Designing a minibinder for a flavodoxin-like protein

How does a small protein hold on to a surface that mixes oily side chains with acidic and basic ones? Covering the oily parts can favor binding, but polar groups that lose their water need new partners. That is the problem at this site on a flavodoxin-like domain-containing protein from Euryarchaeota. All structures and binding effects here are computed estimates that only experiments could confirm.

Target sequence: MKALVIYYSRDGHTRRVAEAISDKLACDKEEIVDTQRRSGPIGFLRSGFQVKRKSMTTLKAIESDLPVYDLVIIGTPVWAGTVSVPVRTFLHEHKELLKEVAFFSTHGGDSTQNEFIEMEAICGKEPVAIMSVTSKEAEGEEYLNSVQQFARGLKSRT

Starting 68-residue minibinder: QARVSRRQQRLYRRRARRLARERYGPVESLRVFLQFYFGDGRNVLSFLVFLKQDGRERRFAIVFDVPQ

Every swap is in the binder, and every residue mentioned with a number of 100 or above belongs to the target. Each step is compared with the working design, the best so far.

Step 1. Q: In the binder's first strand, R31 lies against target I117 and forms a salt bridge with E120, F33 covers F116, I117, E120, P127 and I130, and L34 pairs its backbone with I130. What comes of R to M at position 31, F to Y at position 33 and L to S at position 34? A: The combination is predicted to be very damaging, and no reliable binding arrangement emerges. Removing a charge pair, adding a hydroxyl to an oily patch and weakening the strand could each contribute.

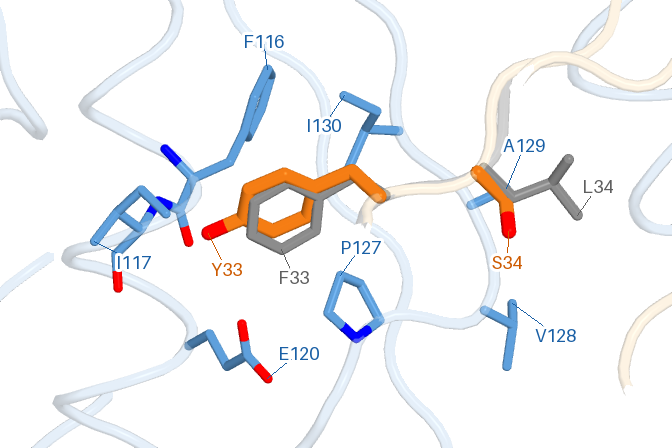
The swaps at positions 33 and 34, laid onto the earlier pose near target F116, I117 and I130, with old side chains gray, new ones orange and target residues blue. These views use one predicted model apiece and draw its polar contacts as dashes; only those that persist from model to model count as bonds in the text.

Step 2. Q: Loop residue R42 has no steady contact with the target. What does R to P at position 42 do? A: It comes out far behind in the prediction, with no dependable pose. Contacts do not explain this, though proline may restrict the loop's shape.

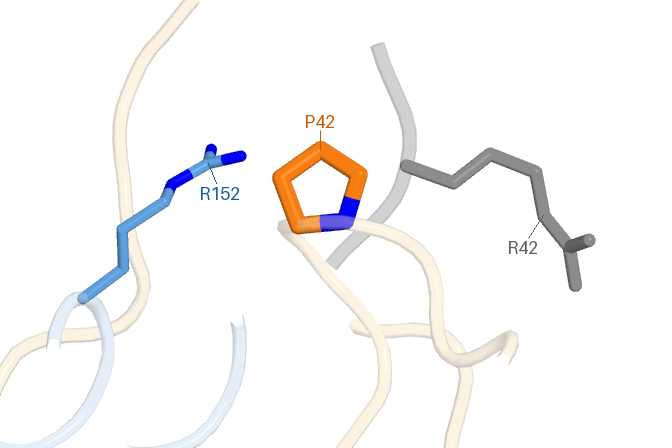
R to P at position 42, laid onto the earlier pose near target R152.

Step 3. Q: R3, in the binder's opening loop, rests against target S156. How does R to F at position 3 fare? A: It is predicted to be advantageous and becomes the working design. F3 lies against target R152, while binder R6, Q9 and R13 gain hydrogen bonds to the backbone of L154, G153 and P127, respectively. An aromatic ring probably suits this positively charged helix face better than another arginine does.

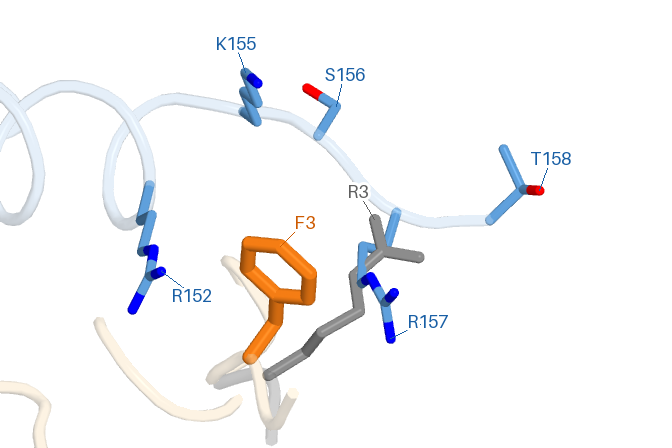
R to F at position 3, beside target R152, K155 and S156.

Step 4. Q: F3 touches target R152, helical R13 bonds to E126 and the backbone of P127 and V128, and loop residue F36 covers A129 and G153. What about F to W at position 3, R to F at position 13 and F to M at position 36? A: This is a much poorer predicted binder that cannot be placed with confidence. F13 cannot form the salt bridge to E126, but blame cannot be divided among the swaps.

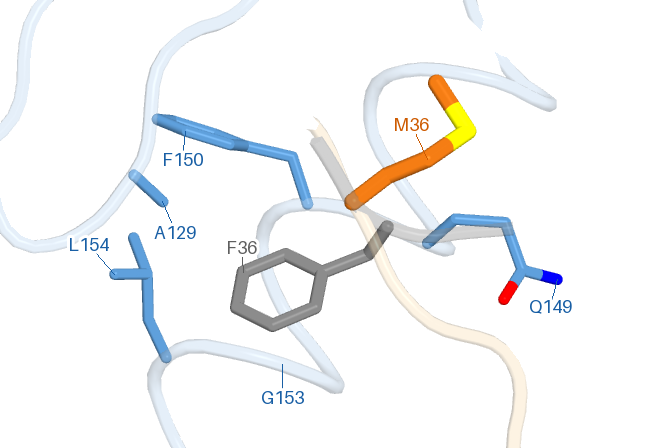
F to M at position 36, near target A129, F150 and G153.

Step 5. Q: With F36 resting on target A129 and G153, what is the effect of F to Y at position 36? A: The variant falls behind in the prediction. Y36 keeps those neighbors and reaches Q149 too. Its hydroxyl shows no hydrogen bond, so it may be shedding water without compensation in this setting.

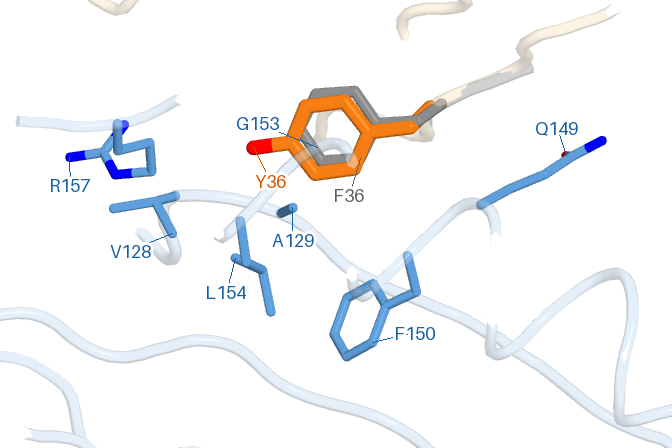
F to Y at position 36, among target A129, Q149 and G153.

Step 6. Q: R42 still has no steady target partner. What does R to P at position 42 do now that the binder carries F3? A: It is predicted to be damaging. P42 only grazes target R152, and binder F38 loses R152 and G153, although other contacts form. Proline may be displacing the nearby loop residues.

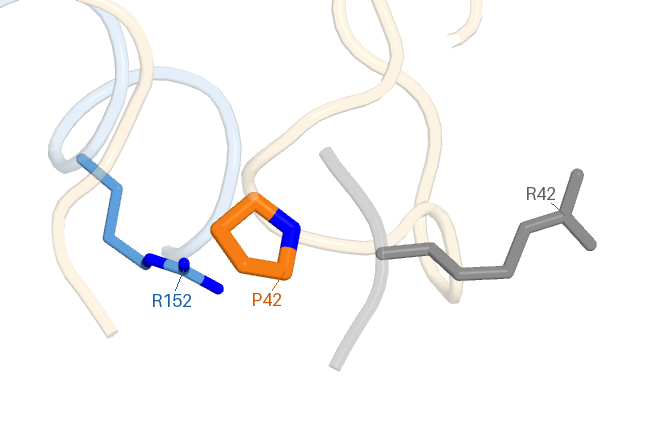
R to P at position 42 near target R152, with the old binder laid onto the new pose.

Step 7. Q: Helical Q9 bonds to the backbone of target G153, F36 covers A129 and G153, and strand residue R59 touches T112 and bonds to its backbone. What follows from Q to R at position 9, F to Y at position 36 and R to N at position 59? A: The prediction puts this variant far behind and finds no convincing pose. R9 might be repelled by target R157, and N59 might be too short to reach T112, but neither swap is tested alone.

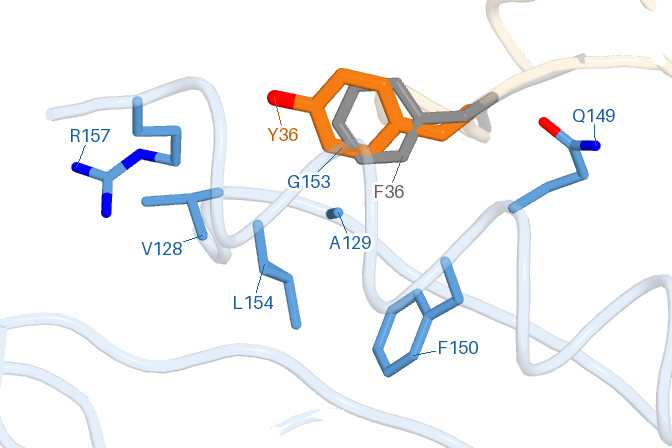
F to Y at position 36, with target A129, G153 and R157.

Step 8. Q: F50, in the second strand, lies against target Q113 and I117. How does F to Y at position 50 compare? A: It makes a poorer predicted binder. Y50 keeps I117 and bonds to the backbone of Q113, but the backbone bonds gained in step 3 disappear. Accommodating the hydroxyl may shift the binder at the expense of distant contacts.

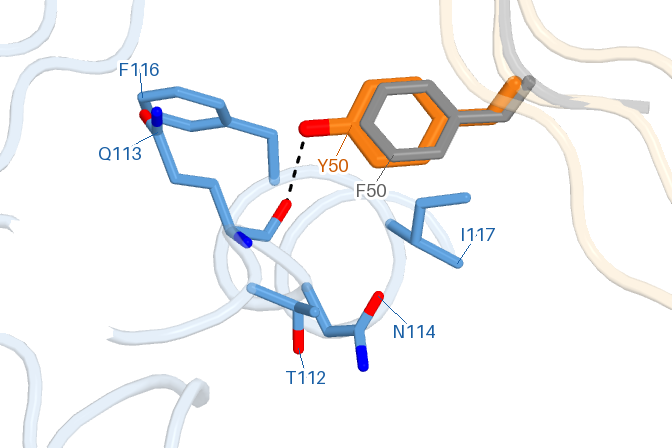
F to Y at position 50, beside target Q113 and I117.

Step 9. Q: F36 covers target A129 and G153. What happens with F to M at position 36 alone? A: The swap is predicted to be damaging. M36 only brushes I130 and Q149, binder Y37 takes up contact with R152 and G153, and the backbone bonds from step 3 are lost. A flexible chain seems to fill this spot less well than a flat ring.

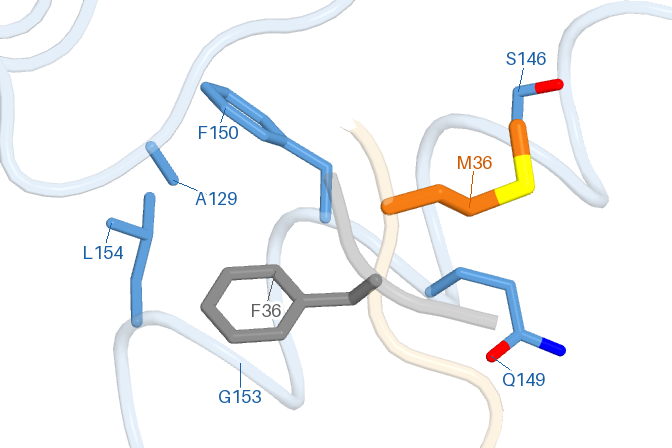
F to M at position 36, near target A129, Q149 and G153.

Step 10. Q: Helical R17 forms a salt bridge with target E126, L34 pairs with the I130 backbone, and F36 covers A129 and G153. What results from R to T at position 17, L to V at position 34 and F to S at position 36? A: Together they come out far behind in the prediction, leaving the pose uncertain. Losing both a charge pair and a large ring is a plausible cause, though the individual effects are unknown.

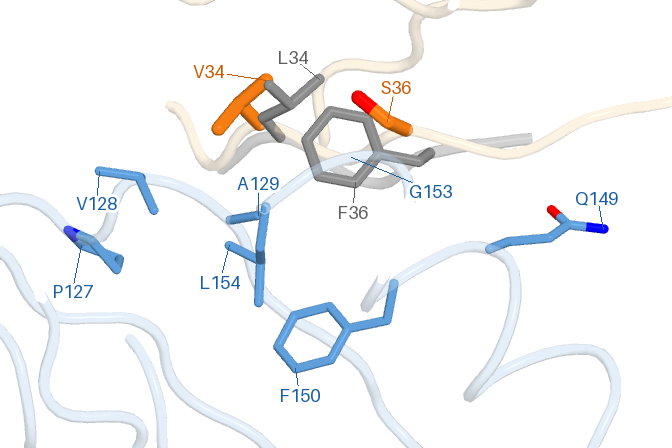
The swaps at positions 34 and 36, laid onto the earlier pose near target V128, A129 and G153.

Step 11. Q: Loop residue F38 sits against target R152 and G153. What does F to V at position 38 bring? A: The result is a poorer predicted binder. V38 makes only glancing contact with Q149 and R152, and binder R13 loses its bond to the P127 backbone. With the rest of the loop unchanged, valine probably leaves too much of the helix uncovered.

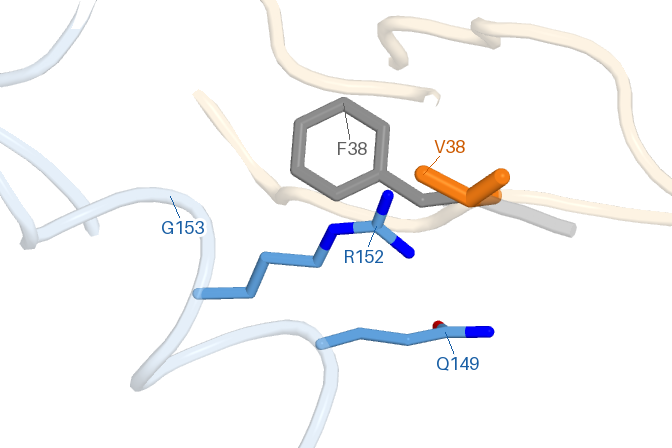
F to V at position 38, facing target Q149, R152 and G153.

Step 12. Q: R13 forms a salt bridge with target E126 and bonds to the backbone of P127 and V128. How does R to Y at position 13 turn out? A: It comes out behind in the prediction. Y13 hydrogen-bonds to E126, but binder R17 also loses its salt bridge there. A neutral hydroxyl appears to be a poor substitute for arginine's charge and multiple hydrogen-bond donors.

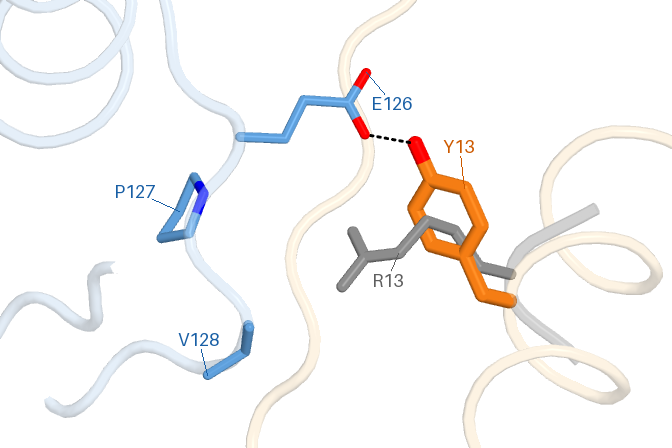
R to Y at position 13, with target E126, P127 and V128.

Step 13. Q: F3 touches target R152, F50 touches Q113 and I117, and R59 bonds to the T112 backbone. What about F to L at position 3, F to Y at position 50 and R to F at position 59? A: The set is predicted to be damaging. L3 meets R152 and S156, Y50 keeps only I117, and F59 lies against T112 and I117 without the hydrogen bond. Y50 already trails in step 8, so the other swaps cannot be judged separately.

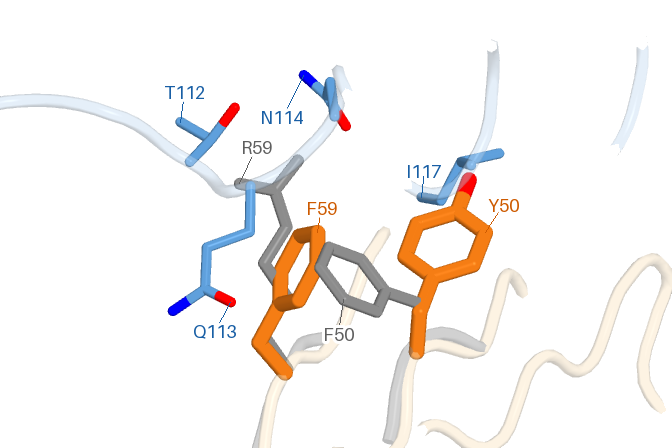
The swaps at positions 50 and 59, near target T112, Q113 and I117.

Step 14. Q: Helical R10 has no steady target contact, F36 covers target A129 and G153, and F38 covers R152 and G153. What comes of R to E at position 10, F to Y at position 36 and F to V at position 38? A: This is a much better predicted binder, and all three swaps enter the working design. E10 forms a salt bridge with R157. Y36 nestles among A129, Q149, F150, G153 and L154 and bonds to the G153 backbone, while V38 touches Q149. Since Y36 and V38 each trail alone, the smaller valine may give tyrosine room, or E10 may outweigh their costs.

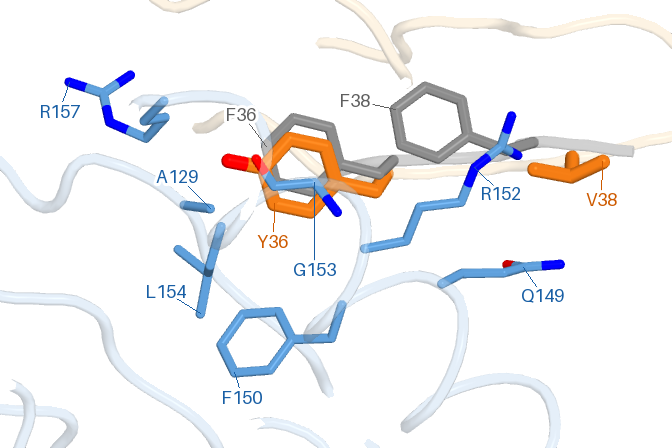
The swaps at positions 36 and 38, among target A129, Q149, F150 and G153.

Step 15. Q: L48, in the second strand, rests on target Q113. What is the effect of L to I at position 48? A: It is predicted to be tolerated, with essentially no change, and the working design keeps L48. I48 scarcely reaches Q113, but binder Q35 gains a hydrogen bond to it, perhaps offsetting the looser fit.

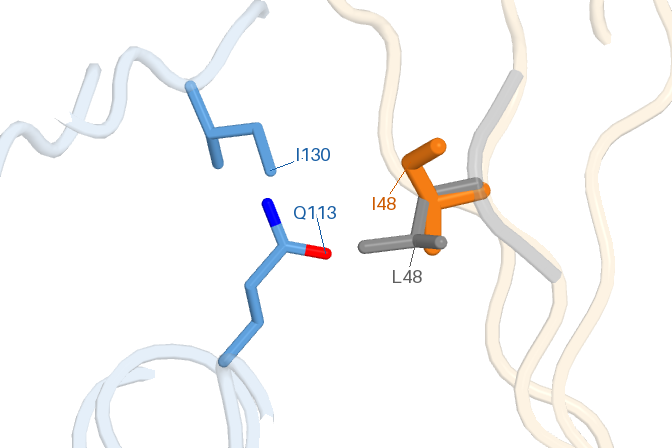
L to I at position 48, near target Q113 and I130.

Step 16. Q: F3 now lies against target R152 and G153. How does F to Q at position 3 fare? A: The swap is predicted to be very damaging. Q3 touches S156 instead, and binder Y36 loses A129, Q149 and F150. The ring at position 3 may therefore help seat Y36 as well as cover the helix.

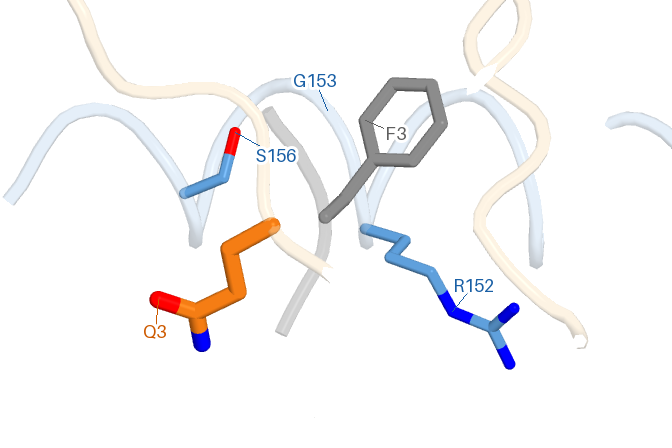
F to Q at position 3, with target R152, G153 and S156.

Step 17. Q: Loop residue Y37 only skims target Q149. What does Y to G at position 37 do? A: It comes out ahead in the prediction and joins the working design. The G37 backbone hydrogen-bonds to Q149, which binder Q1 and F3 now touch as well. Glycine's small size and flexibility probably allow this closer approach. The gain comes even though E10 loses its salt bridge and nears the like-charged E126, and Y36 loses L154 and its bond to G153.

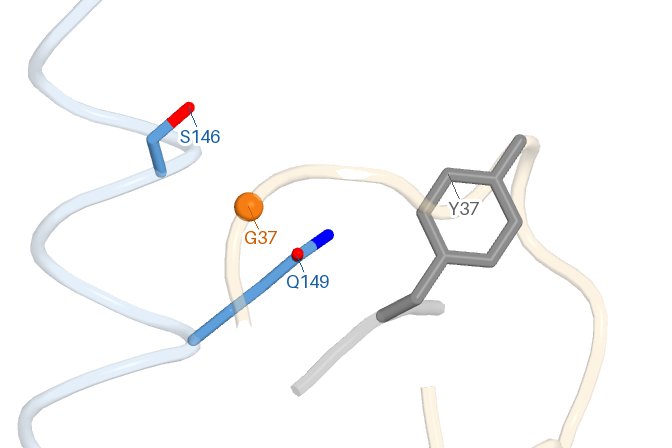
Y to G at position 37 near target S146 and Q149, with the old binder laid onto the new pose.

Step 18. Q: F3 covers target Q149, R152 and G153, loop residue Q35 touches I130, and F50 meets Q113 and I117. What follows from F to L at position 3, Q to L at position 35 and F to I at position 50? A: The variant is a far poorer predicted binder. L3 touches only S156, L35 stays on I130, and I50 keeps only I117. Reduced coverage from losing the rings may outweigh the polar bonds gained elsewhere, though no single swap can be blamed.

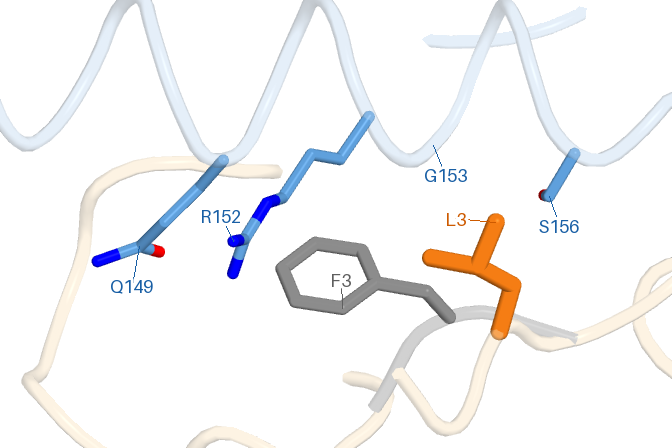
F to L at position 3, beside target Q149, R152, G153 and S156.

The best design overall comes from step 17 and carries F3, E10, Y36, G37 and V38. It is a far better predicted binder than the start, with a confidently modelled interface.

Final sequence: QAFVSRRQQELYRRRARRLARERYGPVESLRVFLQYGVGDGRNVLSFLVFLKQDGRERRFAIVFDVPQ

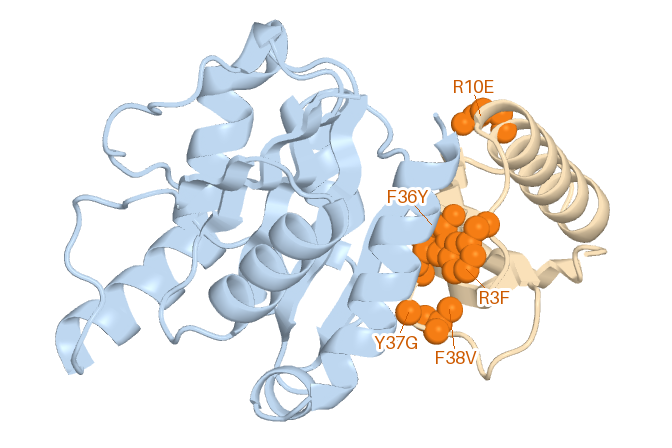
The final complex, with the target pale blue, the binder pale orange and side chains that differ from the start as orange spheres.

What does this target want from a binder? Along the target helix bearing Q149, R152 and G153, the predictions favor phenylalanine at binder position 3, an aromatic ring at 36 and glycine at 37. Y36 and V38 are favored only as a package with E10, whose salt bridge does not persist in the final model. At target E126, they favor arginine at position 13, accompanied by R17.

Around target I117 and I130, the modelled interface rests on the nonpolar F33 and F50 and on backbone pairing through L34, flanked by salt bridges from binder R31 to E120 and R6 to E100. Of these binder residues, only F50 is tested alone. Position 48 accepts leucine or isoleucine.

The predictions disfavor arginine or glutamine at position 3, tyrosine at 13 or 50, methionine at 36 and proline at 42. They also suggest judging a swap by the whole interface, since a new local bond can come with losses far away.